# Reading a nanobody's interface with YbeY

The target is endoribonuclease YbeY from Eubacteriales: MTVELWNQVPPNLSFHYRQLAQQVVQTACEAEQFPYAPEVSITLTDDAHIRELNRESRGIDAPTDVLSFPMVDYCRPADYTLLEENLEACINPDTEEVCLGDIVLSLERVRAQAEAYGHSVRREYAFLIAHSMLHLLGYDHMEEEERAVMEEHQRIIMHRLGIKR

The starting binder is a nanobody: QVQLQESGGGLVQAGGSLRLSCAASGSDIDKLDMTWYRQAPGKQREWVATMLSDGVIYYASSVEGRFTLSRDNAKNTVYLQMNSLKPEDTAVYYCNLQERMFDYWGQGTQVTVSS

Co-folded model of the target and the binder:
Amino acid sequence: MTVELWNQVPPNLSFHYRQLAQQVVQTACEAEQFPYAPEVSITLTDDAHIRELNRESRGIDAPTDVLSFPMVDYCRPADYTLLEENLEACINPDTEEVCLGDIVLSLERVRAQAEAYGHSVRREYAFLIAHSMLHLLGYDHMEEEERAVMEEHQRIIMHRLGIKR
Amino acid sequence: QVQLQESGGGLVQAGGSLRLSCAASGSDIDKLDMTWYRQAPGKQREWVATMLSDGVIYYASSVEGRFTLSRDNAKNTVYLQMNSLKPEDTAVYYCNLQERMFDYWGQGTQVTVSS
């Protein structure tokens, strides 16, 4: 398993944020029964940089908390049939890991949301990474039914991490 | 469950003003990101403006200086004041509320700007 973590800004985090990111990725993949070793890139940034990316990728000239860029296609959430059929196209030949995609996280939004919900920054950081992992594994929440399924799977991941509401 | 209800649309002459409202129930708006989108017939949905949970506001360049977002936390309502309206602003306007990446949508309110 590889979790590449890029600091575009000084993180100023008082917890073991690299170890926590690895734990979240591993726990998400185990909970979703992902059958390969994952490779994930996580960029820690600020509102200004994520705003630019949000404008370019989604046409929204505003910050967001997290952006996810899946590199694997799925027929259904956590259905790995297409991946198995196309594994050579998705695997890193040097590591034999499957590249799930990229996560971009604004630490300014993490801090603002932690304050708004009355939670620790550590908890909000883990929550948003877990949410992004579900997107990288084919979950979506555009429809109400999809939202309910994704919320349940996210609750399971957070419970396994021992990070409660 | 979060529910959103838009209101305040209608017919107005170019140069006129309208105020749209988005009333929320089931969640407090001061914890959420609130966004207005619009969609003209035969066109893709277009982002208009966003108010983040901490109250910071961003506008699309096409409406900046003419449109103003505000909120009233006691009424759990977000407002879009639209001034100096143009025929190009004619669309169905949708309120979107984002709670930790989960989207909720209203039914939309029609705005028609006559030339």

The site spans the target's Gly59–Asp65 loop, the loop residues His119 and His141, and helices carrying Arg109, Tyr117, Phe127, His131 and Arg147. Numbering runs sequentially along each chain, without an antibody scheme.

All structures and binding outcomes here are computed, not measured. Each step mutates the baseline, the best binder so far.

## 1. Position 58 in CDR2

What happens to binding with Tyr58→His? Predicted binding falls sharply. Tyrosine rests against target Arg51, Ala62 and Pro63, whereas the variant cannot be placed reliably. A smaller, more polar ring may cover this patch poorly.

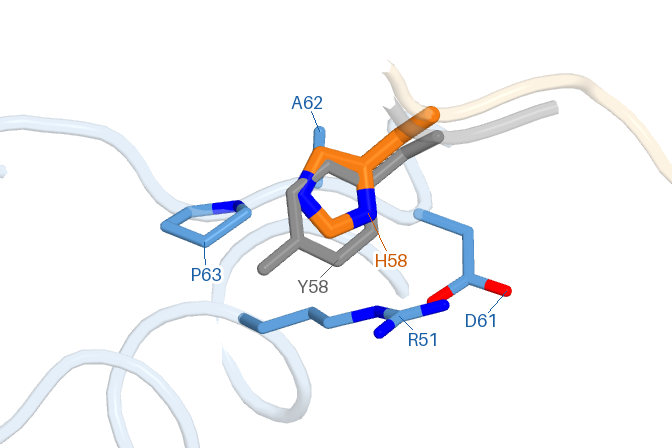
Tyr58→His near target Arg51, Ala62 and Pro63, with the old side chain gray, the new orange and target residues blue. In every panel, a dashed line is a polar contact in that particular model; the text goes by what most predictions agree on, which may be fewer bonds.

## 2. Position 104 in CDR3

Can we make Tyr104→Ile without losing binding? Yes, it is expected to hold steady. Tyrosine lies against target Arg147 and isoleucine only grazes it, so that packing seems dispensable. The baseline stays.

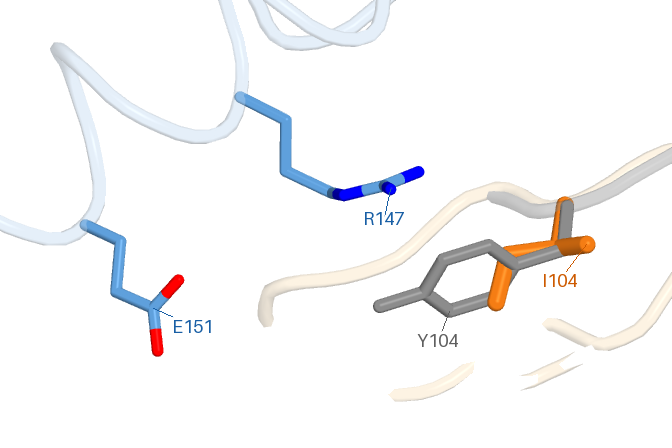
Tyr104→Ile near target Arg147 and Glu151.

## 3. CDR2 and CDR3

Is Tyr58→Met + Arg100→Ile a downgrade? Yes, a large predicted one. Besides the ring at 58, it removes an arginine that touches target Tyr117 and Phe127, hydrogen-bonds to His119 and forms a salt bridge with Glu124. No dependable pose emerges, and either loss could be responsible.

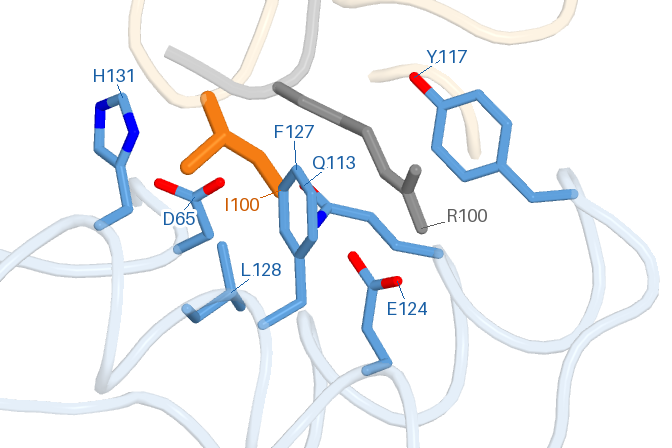
Arg100→Ile, laid onto the earlier pose, near target Tyr117, Glu124 and Phe127.

## 4. CDR1 and CDR3

How would binding shift with Lys31→Ile + Met101→Leu? It is predicted to stay about level. Ile31 settles against target Ala116 and Tyr117, which lysine only brushes. Leu101 keeps methionine's contact with target His131 and backbone hydrogen bond to His141, and adds Leu128. The extra packing brings no net gain, and neither mutation is kept.

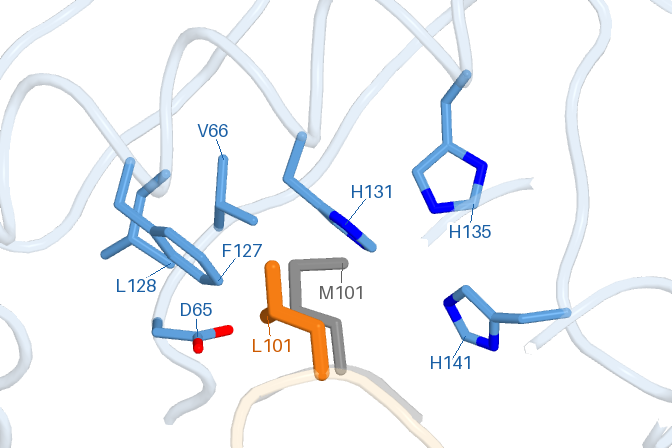
Met101→Leu near target Leu128, His131 and His141.

## 5. Positions 100 and 102 in CDR3

Does Arg100→Pro + Phe102→Ile reduce binding? Yes, heavily, in the prediction. Phe102 lies against target His141, Arg147 and Glu151, but the variant has no trustworthy pose to compare. Proline removes arginine's contacts and restricts the backbone, making it a plausible but unproven culprit.

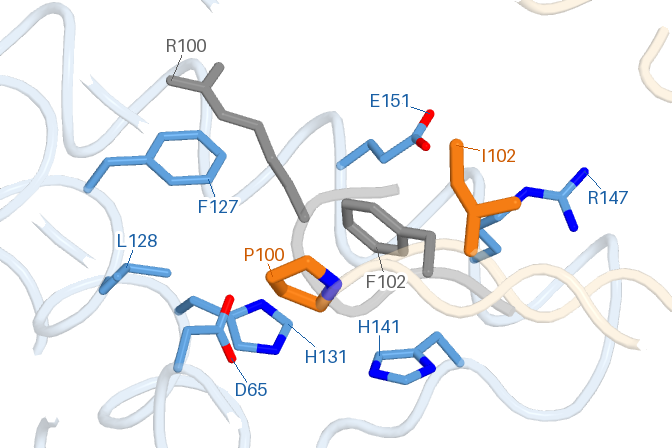
Arg100→Pro + Phe102→Ile near target Phe127, His141, Arg147 and Glu151.

## 6. CDR2 and CDR3

What happens with Leu52→Phe + Phe102→His? Modelled binding stays put, as does the baseline. Phe52 covers target Pro63 and Arg109, just as leucine does. His102 gives up target His141 and Arg147 but hydrogen-bonds to Glu151. Elsewhere, binder Trp47 and Met101 gain packing while Tyr104 loses it, so the changes may cancel.

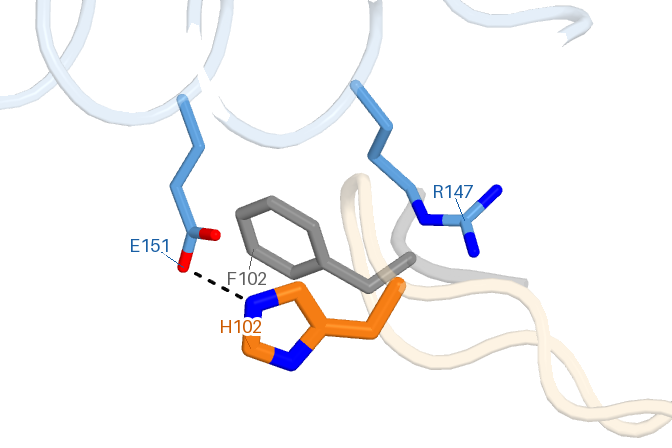
Phe102→His near target Arg147 and Glu151, with the old binder laid onto the new pose.

## 7. Position 104 in CDR3

Can we make Tyr104→Asp without sacrificing binding? Yes, predicted binding holds, though the mutation is not kept. A salt bridge replaces packing against target Arg147, and binder Glu99 gains contact with target Tyr117. The charge pair may only just repay the cost of shedding water.

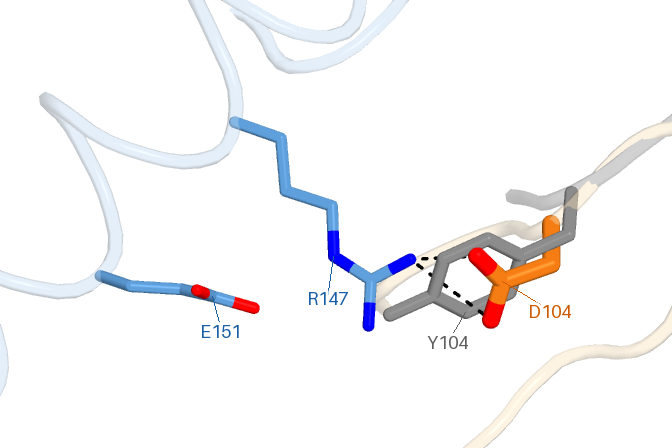
Tyr104→Asp near target Arg147 and Glu151.

## 8. Position 98 in CDR3

Should Gln98→Arg count as a downgrade? No, it is a predicted upgrade and becomes the baseline. Glutamine has no lasting target contact, while the longer, positive arginine hydrogen-bonds to target Thr64 and forms a salt bridge with Asp65. An idle position now engages the target's loop, which probably explains the gain.

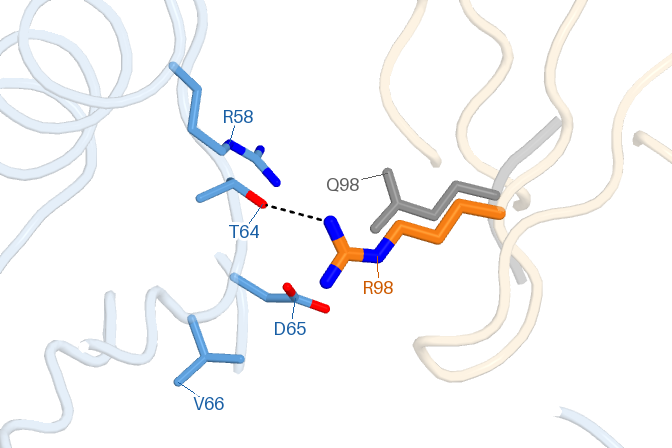
Gln98→Arg near target Arg58, Thr64 and Asp65.

## 9. Positions 100 and 101 in CDR3

How would binding shift with Arg100→Met + Met101→Tyr? It is expected to weaken. Met100 remains against target Tyr117 but loses Phe127 and the Glu124 salt bridge. Tyr101 picks up both those residues, yet leaves target Asp65 and Val66 and trades the backbone bond to His141 for one to His131. The new contacts apparently fail to compensate.

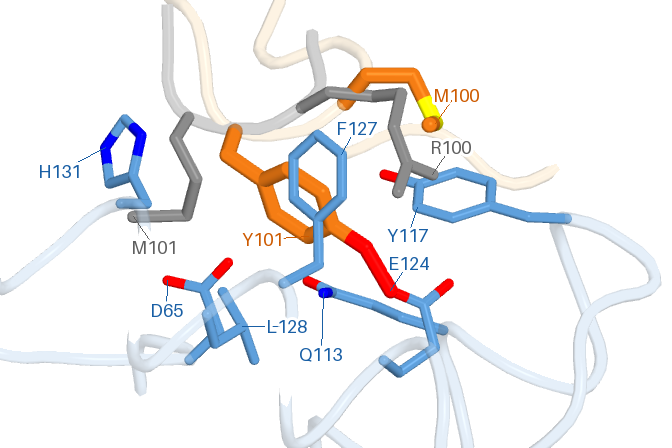
Arg100→Met + Met101→Tyr near target Tyr117, Glu124, Phe127 and His131.

## 10. Position 31 in CDR1

Does Lys31→Thr reduce binding? Yes, the predicted drop is large. Both side chains only skim target Ala116 and Tyr117, so the contacts do not explain it.

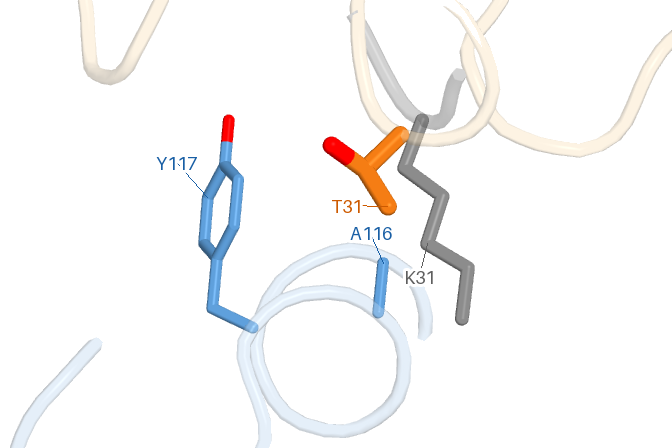
Lys31→Thr near target Ala116 and Tyr117.

## 11. CDR2 and CDR3

What happens with Ser53→Asn + Met101→Leu? Predicted binding increases, and both mutations join the baseline. Serine hardly reaches target Arg109, whereas asparagine's longer amide hydrogen-bonds to it. Leu101 exchanges target Asp65 and Val66 for Phe127, retaining Leu128, His131 and the backbone bond to His141. Leucine's neutral showing in step 4 hints that Asn53 matters, but neither is tested alone.

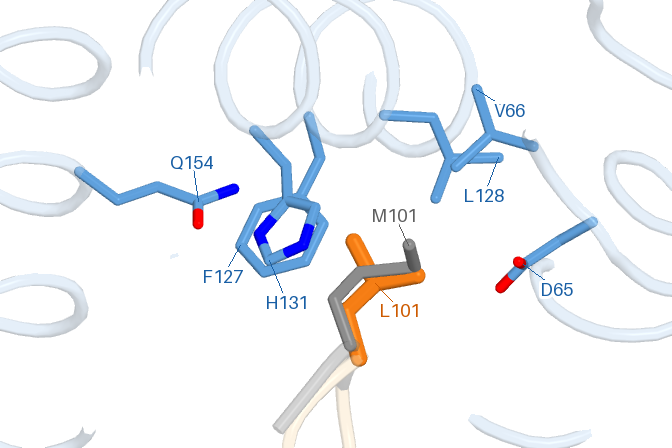
Met101→Leu near target Phe127, Leu128 and His131.

## 12. Positions 52 and 58 in CDR2

Can we make Leu52→Gly + Tyr58→Leu without losing binding? No, it is expected to drop steeply, and the pose becomes uncertain. Both original side chains cover target Pro63. Deleting one and shrinking the other probably leaves that loop with too little support.

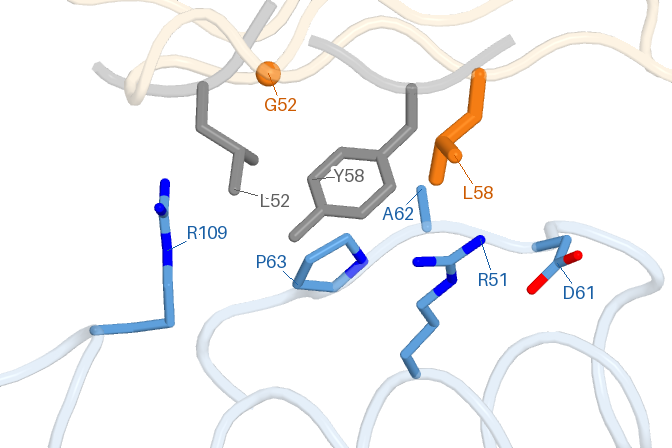
Leu52→Gly + Tyr58→Leu near target Arg51, Pro63 and Arg109.

## 13. Positions 100 and 103 in CDR3

Is Arg100→Phe + Asp103→Trp a downgrade? Yes, a severe one by prediction. Phe100 touches target Tyr117 and His119 but loses Phe127 and the hydrogen bond to His119. Trp103 leans on target His141, while the position's backbone bond to Arg147 disappears. Bulky rings seem poor replacements for these polar links.

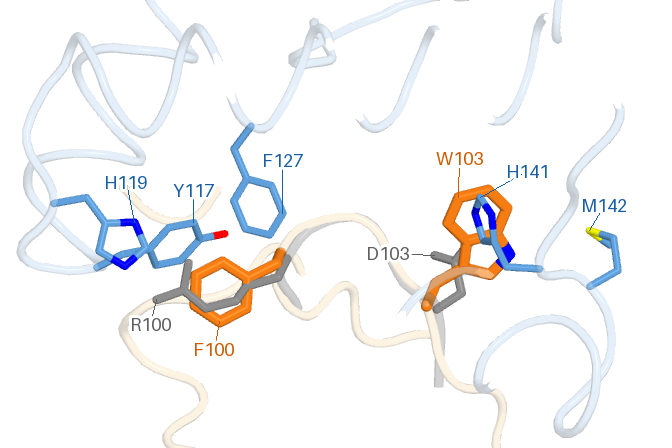
Arg100→Phe + Asp103→Trp near target Tyr117, His119, Phe127 and His141.

## 14. CDR1 and CDR3

How would binding shift with Leu32→Asn + Phe102→Ile? It is predicted to strengthen, and both carry forward. Asn32 hydrogen-bonds to target Tyr117, where leucine simply packs. The smaller Ile102 releases target His131 and Met150 but keeps His141, Arg147 and Glu151. The credit cannot be divided, though isoleucine's fit here casts more suspicion on proline in step 5.

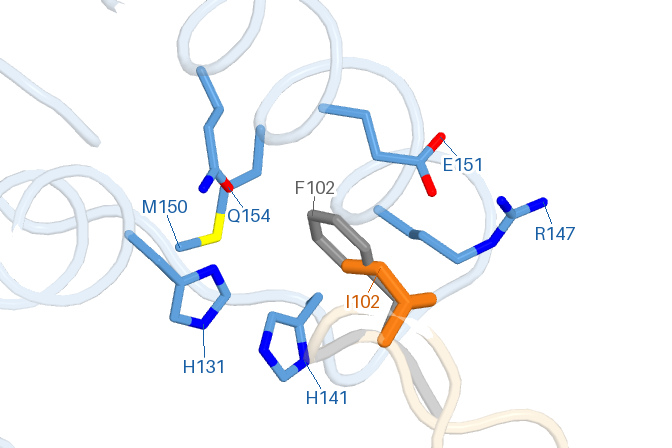
Phe102→Ile near target His141, Arg147 and Glu151.

## 15. CDR1 and CDR3

Does Asp33→Pro + Leu101→Asp reduce binding? Yes, modelled binding falls a long way. Pro33 loses a faint contact with target Gln113. Asp101 hydrogen-bonds to target His131 and His135, but abandons Phe127 and Leu128 and sits near the like charge of Asp65. Repulsion and lost hydrophobic packing are likely costs, and proline may also strain CDR1.

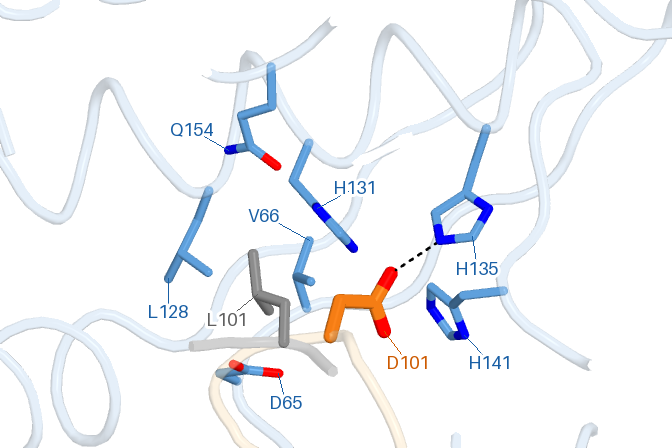
Leu101→Asp near target Asp65, Leu128, His131 and His135.

## 16. CDR1 and CDR3

What happens with Asn32→Ile + Ile102→Arg? Predicted binding decreases, so the baseline stands. Ile32 forfeits the hydrogen bond to target Tyr117. Arg102 forms salt bridges with target Glu144 and Glu151, but leaves His141 and approaches the positive Arg147. Binder Arg100 and Tyr104 also lose packing. Together, these costs seem to outweigh the new bridges.

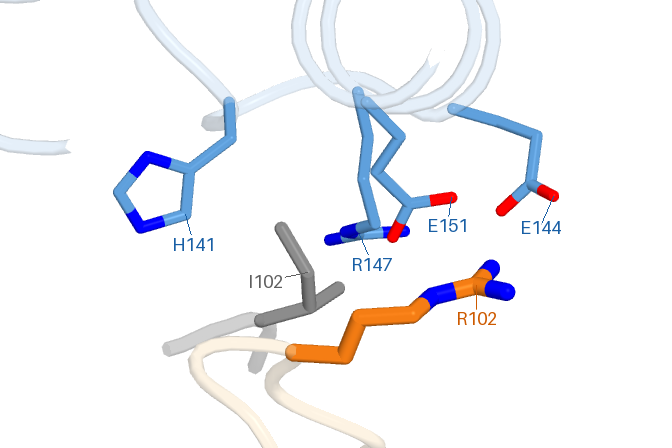
Ile102→Arg near target Glu144, Arg147 and Glu151.

## The resulting design

The best design comes from step 14: QVQLQESGGGLVQAGGSLRLSCAASGSDIDKNDMTWYRQAPGKQREWVATMLNDGVIYYASSVEGRFTLSRDNAKNTVYLQMNSLKPEDTAVYYCNLRERLIDYWGQGTQVTVSS

It carries Leu32→Asn + Ser53→Asn + Gln98→Arg + Met101→Leu + Phe102→Ile. Its interface is confidently modelled, and its predicted binding is far better than the starting nanobody's.

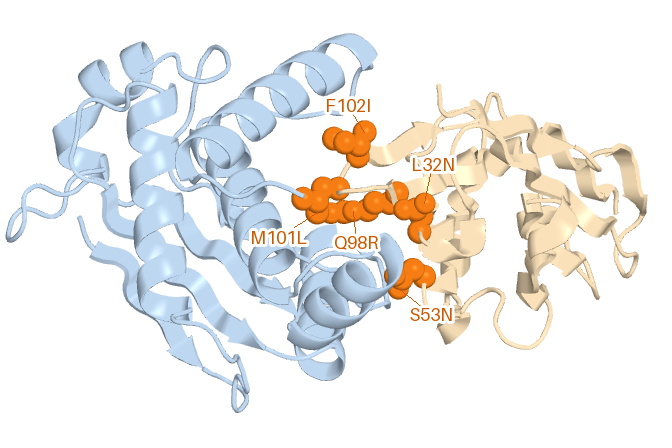
The final complex, with the target pale blue, the binder pale orange and side chains that differ from the start as orange spheres.

## What this target wants

The predictions favor broad cover over the target's Ile60–Pro63 stretch, supplied by binder Trp47, Leu52 and Tyr58. Every variant replacing Tyr58 fares much worse, as the single histidine swap shows most directly.

They also favor well-placed polar partners: binder Arg98 for target Asp65, Asn53 and Asp54 for target Arg109, and Asn32 for target Tyr117. Among these, only Arg98's benefit is isolated.

In CDR3, the favored pattern is arginine at 100 against target Tyr117 and Phe127, a flexible hydrophobic residue at 101 against Leu128 and His131 with its backbone bonded to His141, and a compact hydrophobic residue at 102 beside Arg147. Position 104 tolerates varied chemistry.

The predictions discourage threonine at 31 and, on evidence from paired mutations, replacing Arg100, putting proline at 33 or 100, or placing a charge at 101 or 102, where each meets a like charge on the target.